# Nanobody contacts with a bacterial response regulatory domain

The target is a bacterial protein containing a response regulatory domain, a fold familiar from two-component signalling. Its binding site combines a partly hydrophobic helical face, the adjoining loop and strand, and a basic patch.

Target sequence: MTASDTNRVRQSVVLLIAESPAASRELGEAIEALGCMCHAVHDLAQAENILTHYAPDCVVMNYATPDGHGAELIGLLRRRMMHKRTPIVLITGEITEVELERAIMHGIYAYLAKPFRVEELQRLVGAAIADYHTARLRKP

Starting nanobody (VHH) sequence: QVQLQESGGGLVQPGGSLRLSCAASGDIFSIRNMGWYRQSPGKQRELVATINPGGYAIHVYSVKGRFTISRENAKNAWYLQMNSLKPEDTGVYYCHALLDDRTNSWGQGTQVTVSS

Here is the predicted structure of the unmutated complex.
Amino acid sequence: MTASDTNRVRQSVVLLIAESPAASRELGEAIEALGCMCHAVHDLAQAENILTHYAPDCVVMNYATPDGHGAELIGLLRRRMMHKRTPIVLITGEITEVELERAIMHGIYAYLAKPFRVEELQRLVGAAIADYHTARLRKP
Amino acid sequence: QVQLQESGGGLVQPGGSLRLSCAASGDIFSIRNMGWYRQSPGKQRELVATINPGGYAIHVYSVKGRFTISRENAKNAWYLQMNSLKPEDTGVYYCHALLDDRTNSWGQGTQVTVSS
């Protein structure tokens, strides 16, 4: 009996919005080591295309905010997601307390400041996916 | 809709400690994020700390190491342990919940006063 036959069990899907191809490779490898399928993209249009085809179990957003509007991009992305509870993990180098508050008000699951260890990212993404699946089993 | 009730505020000397409590009722399964904000005299309300239902906490830099947010899911409650209090921490502390539809629920506030 295979997983595909018994329960339609699928690999967890992570959408990674990376700031560069190098960041995409490094973070994508860390996420795939959890056993997840990772779709790495570099802009909102690419992210929208993935969201047309997949309902991710977690979004990891490694995005620089040179003008302080990165939190509003989270809001735009959130409006395009199929499921309002999909966790968003925000990775950034520096963030002001105002920007952090805005991100929290758009419902991010967690924030991870650079520099960080790969194991920290993996634990956080794993927890976000587990919490998301647990929440989906609860009666709304 | 979610109703929030704070408790635990008061007057304390610098260096002292307080523990704030927030109890939630109503549509508690709609809560995506839980937190504490404060409003100091003459200033805007500002974030202090948040925690999600999975226990992941965020604290602002000015309170990191001194304040700890925690939650007790069985009681639909979250807490703010405030240690090493400073006069700058004086203000009204508000319990906050972010709901799935991204609306906010606020408590009525509890006064914290730190003075000698």

All structures and outcomes described here are computed predictions rather than experimental findings. Residues are numbered sequentially along each chain, without an antibody numbering scheme.

In the starting design, the binder's CDR1 lies along target Lys84 and Arg85, while CDR2 covers target Ile104, Tyr109 and Leu124. CDR3 meets target Met105 and Arg85, and the framework rests against target Glu97 and Glu101. Each mutant is made from the current lead, the best design at that point, and compared with it.

## Contacts across the CDR loops

The CDR3 substitution p.Arg102His leaves predicted binding essentially unchanged. The arginine only skims target Gly75, Arg78, Arg79 and His106, whereas histidine settles against target Arg78 and Lys84. Removing a positive charge from these basic surroundings might seem helpful, but neither that nor the closer contact yields an advantage. The starting design remains the current lead.

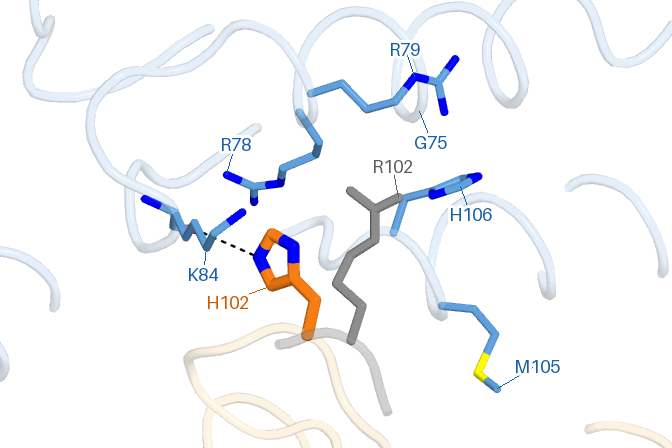
The p.Arg102His site near target Arg78, Arg79, Lys84 and His106, with the old side chain in gray, the new one in orange and target residues in blue. Each close-up shows one of several predicted models, with close polar atoms joined by dashes; some don't hold up in repeat predictions, and the text doesn't count them.

Also in CDR3, p.Asn104Gln is predicted to improve binding. Asparagine hardly reaches target Met105, but glutamine lies against it. The additional methylene group probably supplies the reach needed to meet the methionine while preserving a neutral amide. This mutant becomes the current lead.

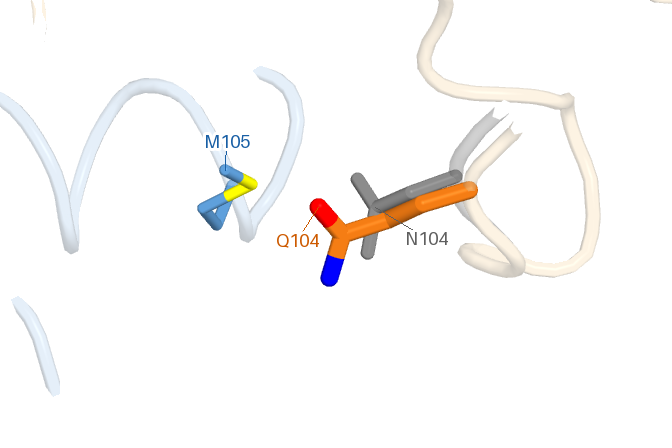
Binder substitution p.Asn104Gln beside target Met105.

In CDR1, p.Phe29Val ranks about level with the current lead. Valine gives up the ring's contacts with target Arg138 and Pro140 but retains the backbone hydrogen bond to target Arg85. The aromatic contacts therefore seem to contribute little, although with no gain from the change, binder Phe29 stays.

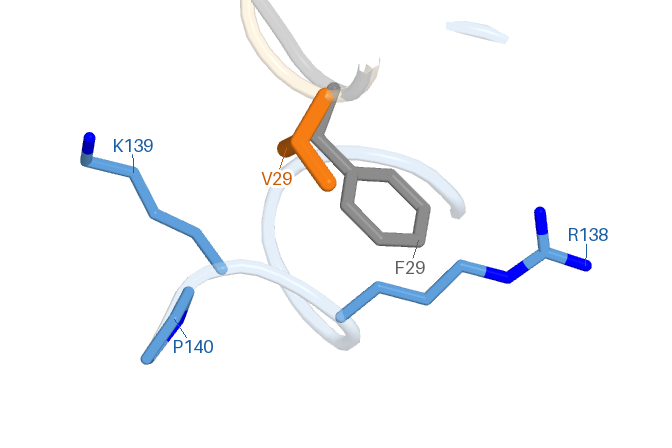
Binder substitution p.Phe29Val with target Arg138, Lys139 and Pro140.

The CDR2 substitution p.Tyr56His is predicted to weaken binding and is set aside. Like tyrosine, histidine touches target Leu124. It also meets target Ala110, and elsewhere binder Arg102 gains contact with target His106. These additions evidently do not compensate, perhaps because a smaller, more polar ring is a poorer partner for leucine.

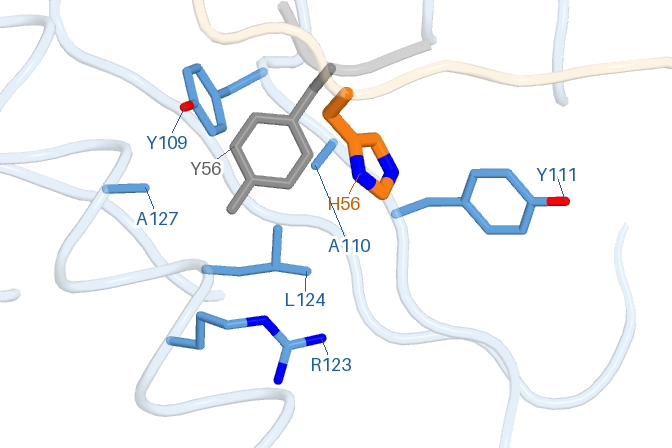
The p.Tyr56His site among target Tyr109, Ala110, Tyr111 and Leu124.

A large predicted loss follows p.Ile31Leu in CDR1, so isoleucine is retained. It only grazes target Arg85, and leucine makes no persistent contact with the target. The neighbouring binder Arg32, however, loses its contact with target Gly107. The β-branched isoleucine may help shape CDR1, which would explain how a residue with so little direct contact can matter.

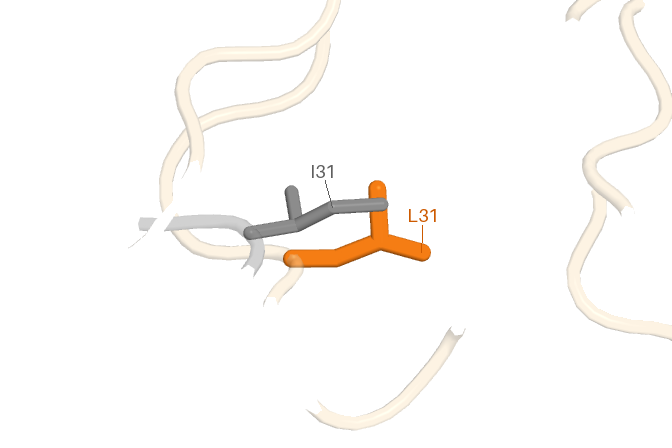
Binder substitution p.Ile31Leu, with no target residue near enough to be drawn.

## CDR3 around target Met105

The mutant p.Leu98Ile ranks lower than the current lead and is not kept. Both side chains rest on target Met105, so the contacts alone do not explain the difference. Moving the branch point closer to the backbone may give a less comfortable fit, despite the similar size and hydrophobicity.

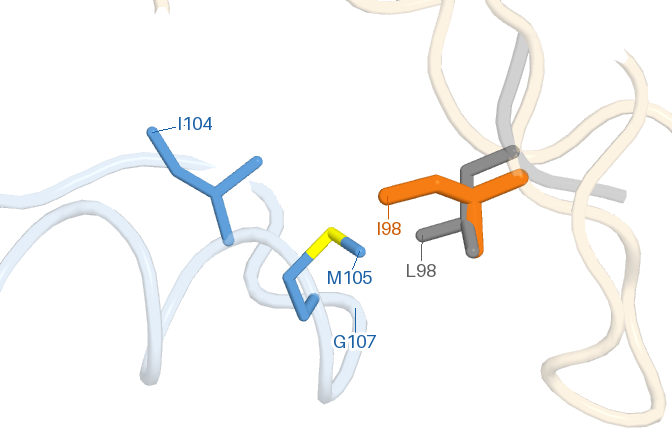
Binder substitution p.Leu98Ile with target Ile104, Met105 and Gly107.

Replacing the recently introduced glutamine, p.Gln104Lys, is expected to reduce affinity. Lysine still reaches target Met105, so length appears to be only part of the requirement. A charged group is plausibly less welcome than a neutral amide beside this nonpolar side chain. Binder Gln104 is carried forward.

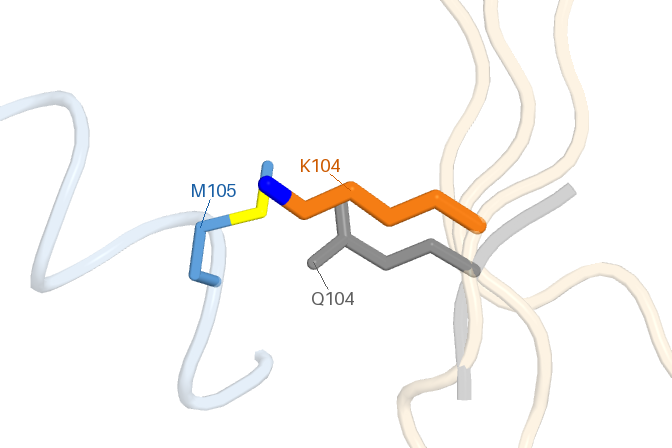
The p.Gln104Lys site next to target Met105.

At the base of CDR3, p.His96Trp is predicted to strengthen binding. Tryptophan preserves the histidine's contact with target Met105, and binder Tyr37 in the framework gains a hydrogen bond to target Glu101. The broader, more hydrophobic indole probably covers the methionine better and may also adjust how the framework sits. The current lead now carries Trp96 and Gln104.

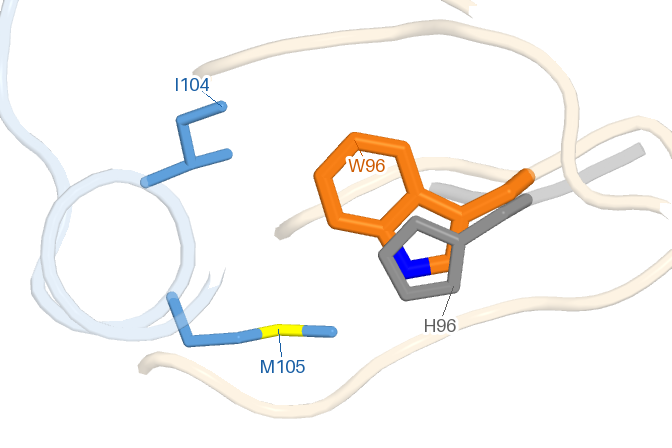
Binder substitution p.His96Trp beside target Ile104 and Met105.

## The CDR2 face and the loops around target Arg85 and Ile108

In CDR2, p.Gly54Arg is predicted to impair binding severely and is discarded. Glycine makes only glancing contact with target Tyr109 and Asp131, while arginine lies against target Ala127 and forms a salt bridge with Asp131. Elsewhere, binder Arg32 and Tyr56 lose their hydrogen bonds to the backbone of target Lys84 and Tyr111, respectively, and binder Asn52 no longer nestles against target Tyr109. Accommodating a long side chain seems to disturb more than the salt bridge repays.

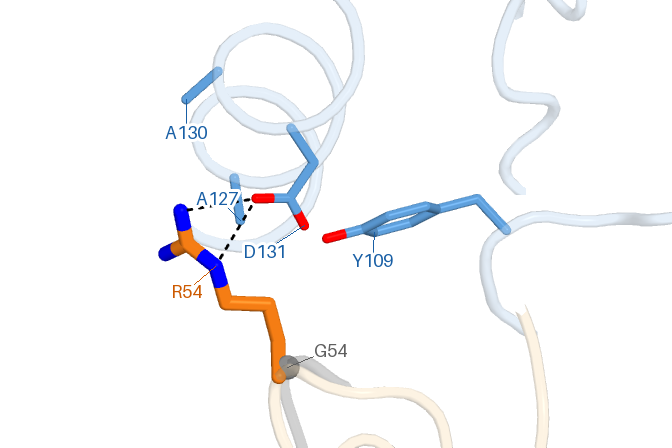
The p.Gly54Arg site with target Tyr109, Ala127 and Asp131, the old binder superimposed on the new pose.

The CDR3 mutant p.Asp100Gln ranks far lower, leaving the current lead in place. Aspartate forms salt bridges with target Arg85 and Lys139. Glutamine still touches Arg85 and hydrogen-bonds to it, but cannot form an ion pair. This suggests that the basic patch favors a negative charge over a merely polar partner.

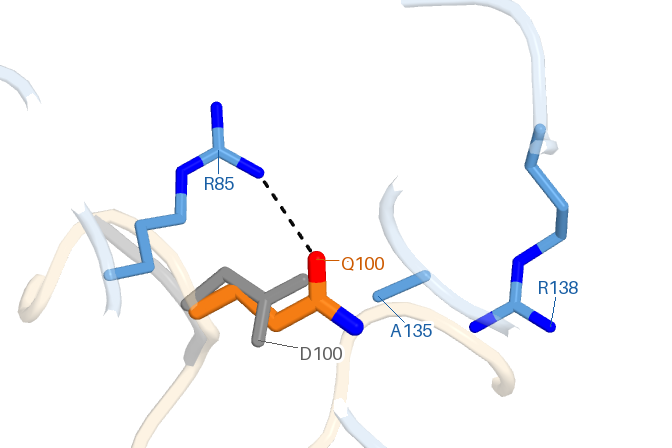
The p.Asp100Gln site with target Arg85, Ala135 and Arg138, the old binder overlaid on the new pose.

For p.Asn33Leu in CDR1, the result is a predicted loss, and asparagine stays. It lies at the limit of contact with target Ile104 and Ile108, and leucine merely brushes Ile104. The added hydrophobic surface thus finds no close partner, although such faint contacts do not fully explain the outcome.

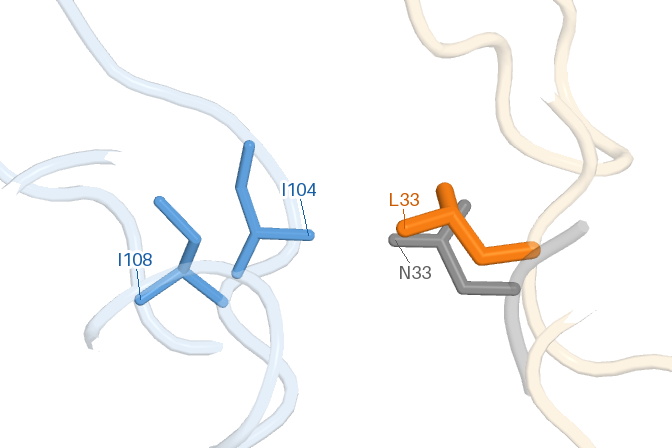
Binder substitution p.Asn33Leu near target Ile104 and Ile108.

An acidic substitution in CDR2, p.Gly54Glu, ranks far below the current lead and is dropped. The mutant cannot be placed reliably on the target, so its contacts are unknown. Glycine sits near target Asp131, which could repel glutamate. Since arginine also fares badly, however, limited space or a need for glycine's backbone flexibility is the likelier shared cause.

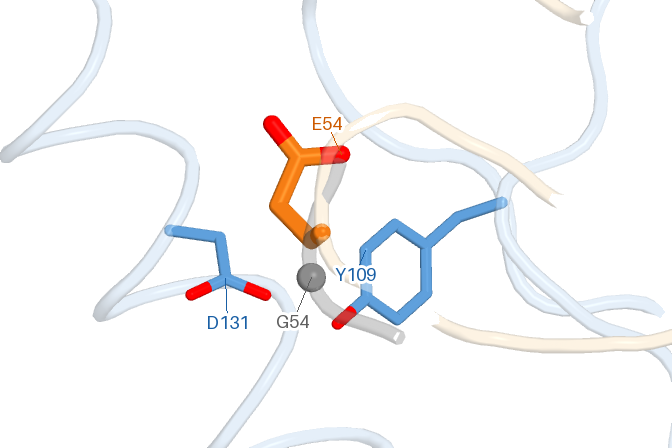
The p.Gly54Glu site with target Tyr109 and Asp131.

Nearby, p.Tyr56Asp is expected to reduce affinity sharply. In the current lead, tyrosine contacts target Ala110 and Leu124 and hydrogen-bonds to the backbone of target Tyr111. Of these contacts, aspartate keeps only Leu124, but it adds a salt bridge to target Arg123, and the backbone of binder Gly54 gains a hydrogen bond to target Asp131. The new polar interactions apparently cannot replace a large aromatic surface, and tyrosine is retained.

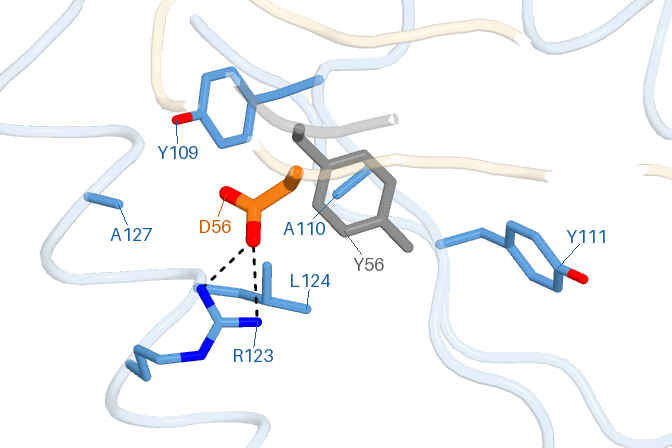
Binder substitution p.Tyr56Asp among target Ala110, Tyr111, Arg123 and Leu124.

Back in CDR3, p.Asp100Ser brings a large predicted loss. Serine scarcely reaches target Arg85, and the salt bridges to that residue and target Lys139 disappear. Both a longer and a shorter neutral side chain fall well short, pointing to charge as the important property. Binder Asp100 remains.

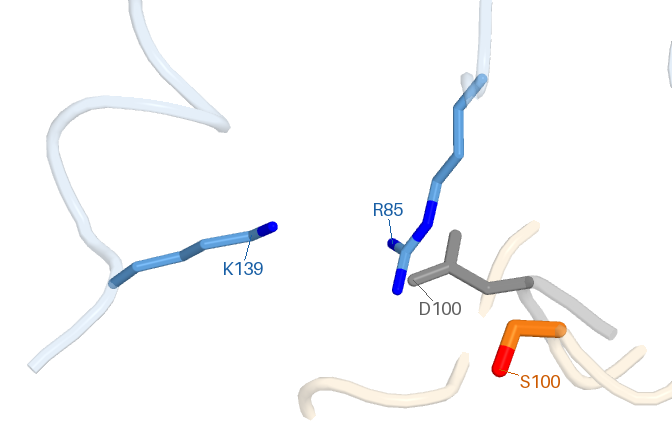
The p.Asp100Ser site with target Arg85 and Lys139.

## The helical surfaces around target Ile104, His106 and Leu124

The CDR2 mutant p.Thr50Ile ranks much lower and is not adopted. Threonine rests against target Ile104, which might seem an inviting partner for another isoleucine. The mutant yields no dependable binding geometry, however, so contacts cannot account for the result. The extra bulk may not fit, or the threonine hydroxyl may support the binder's local structure.

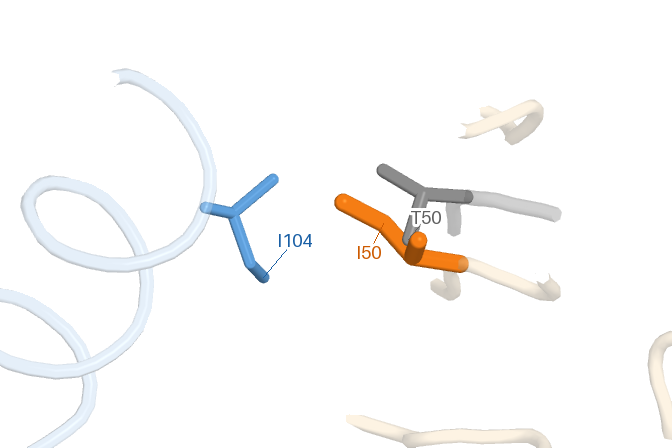
Binder substitution p.Thr50Ile beside target Ile104.

Introducing a ring into CDR3 with p.Leu98Tyr is predicted to weaken binding greatly. Where leucine contacts only target Met105, tyrosine extends to target His106 and Gly107 as well and hydrogen-bonds to the Met105 backbone. Together with the isoleucine result, this suggests a space suited to leucine's shape, where wider contact may reflect crowding. The current lead keeps Leu98.

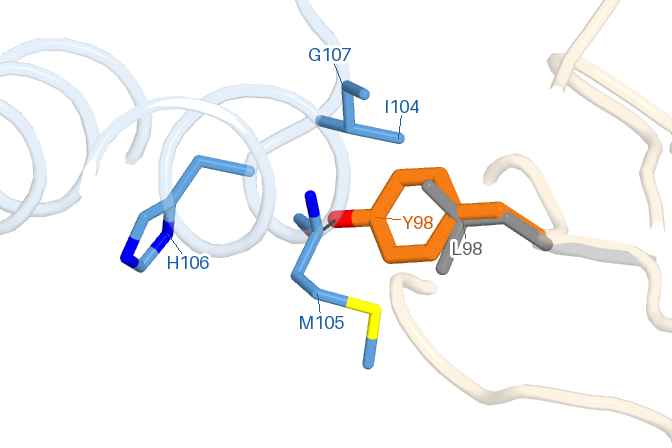
The p.Leu98Tyr site with target Ile104, Met105, His106 and Gly107.

Predicted binding is much the same after p.Tyr56Phe in CDR2, so tyrosine stays. Phenylalanine loses the hydrogen bond to target Tyr111 and the contact with Ala110, lying instead against target Tyr109 and Ala127 while keeping Leu124. The backbone of binder Gly54 also gains a hydrogen bond to target Asp131. Set beside histidine and aspartate, this result suggests that a largely nonpolar ring matters more than the hydroxyl.

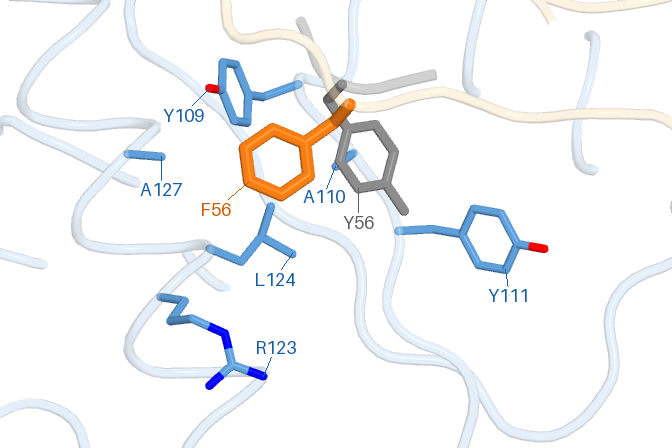
Binder substitution p.Tyr56Phe among target Tyr109, Tyr111, Leu124 and Ala127.

In CDR3, p.Arg102Leu is expected to enhance affinity and enters the current lead. The arginine it replaces touches target Arg78 and hydrogen-bonds to target His106, but also sits near the positive charge of target Arg79. Leucine simply leans against His106. Because histidine gives no gain here, albeit in an earlier background, the benefit probably involves nonpolar fit as well as relief from repulsion.

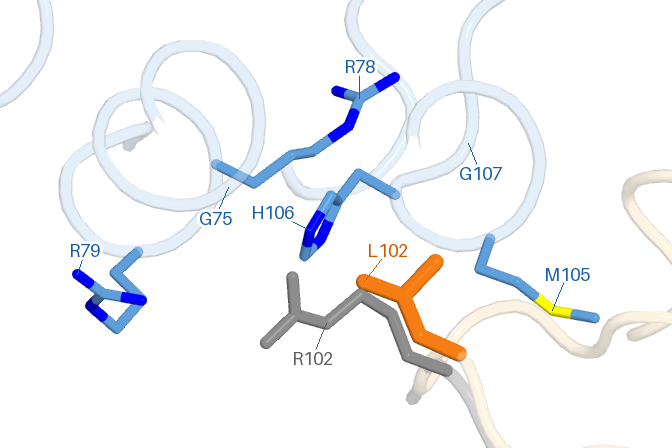
The p.Arg102Leu site near target Arg78, Arg79, Met105 and His106.

## The complete interface

The best design overall combines p.His96Trp, p.Arg102Leu and p.Asn104Gln, all in CDR3. It ranks far higher than the starting nanobody, and its interface is predicted with confidence.

Final nanobody sequence: QVQLQESGGGLVQPGGSLRLSCAASGDIFSIRNMGWYRQSPGKQRELVATINPGGYAIHVYSVKGRFTISRENAKNAWYLQMNSLKPEDTGVYYCWALLDDLTQSWGQGTQVTVSS

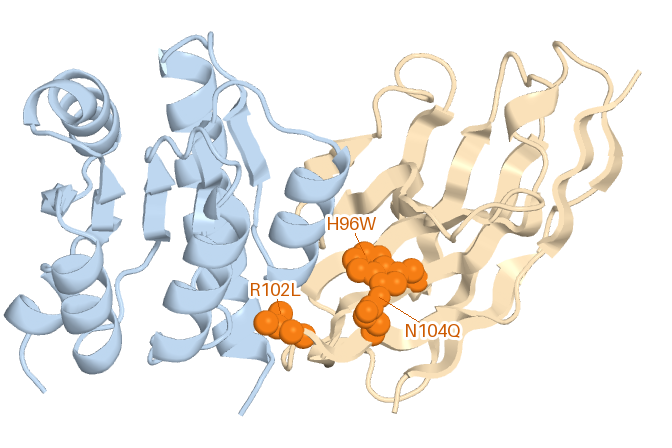
The final complex, with the target in pale blue, the binder in pale orange and the side chains that differ from the start as orange spheres.

The predictions favor an uncharged, closely fitting CDR3 surface over target Met105 and His106. On the binder, this means a broad aromatic side chain at position 96, leucines at 98 and 102, and glutamine at 104. They also favor a negative charge at binder position 100, facing target Arg85 and Lys139, and tyrosine or phenylalanine at binder position 56, against target Leu124. Hydrogen bonds from binder Tyr37, Asn52 and Tyr61 to target Glu101, Tyr109 and Glu97, respectively, further support the modelled interface, though these positions are untested.

The predictions also favor keeping binder Ile31, Asn33, Thr50 and Gly54 despite their modest contacts, whereas position 29 tolerates valine. The binder changes to avoid are neutralizing Asp100, placing lysine at 104, reshaping Leu98, enlarging Thr50 or Gly54, and putting a smaller polar residue at 56. Against this target, a new salt bridge or hydrogen bond is not expected to help when it comes at the expense of the existing fit.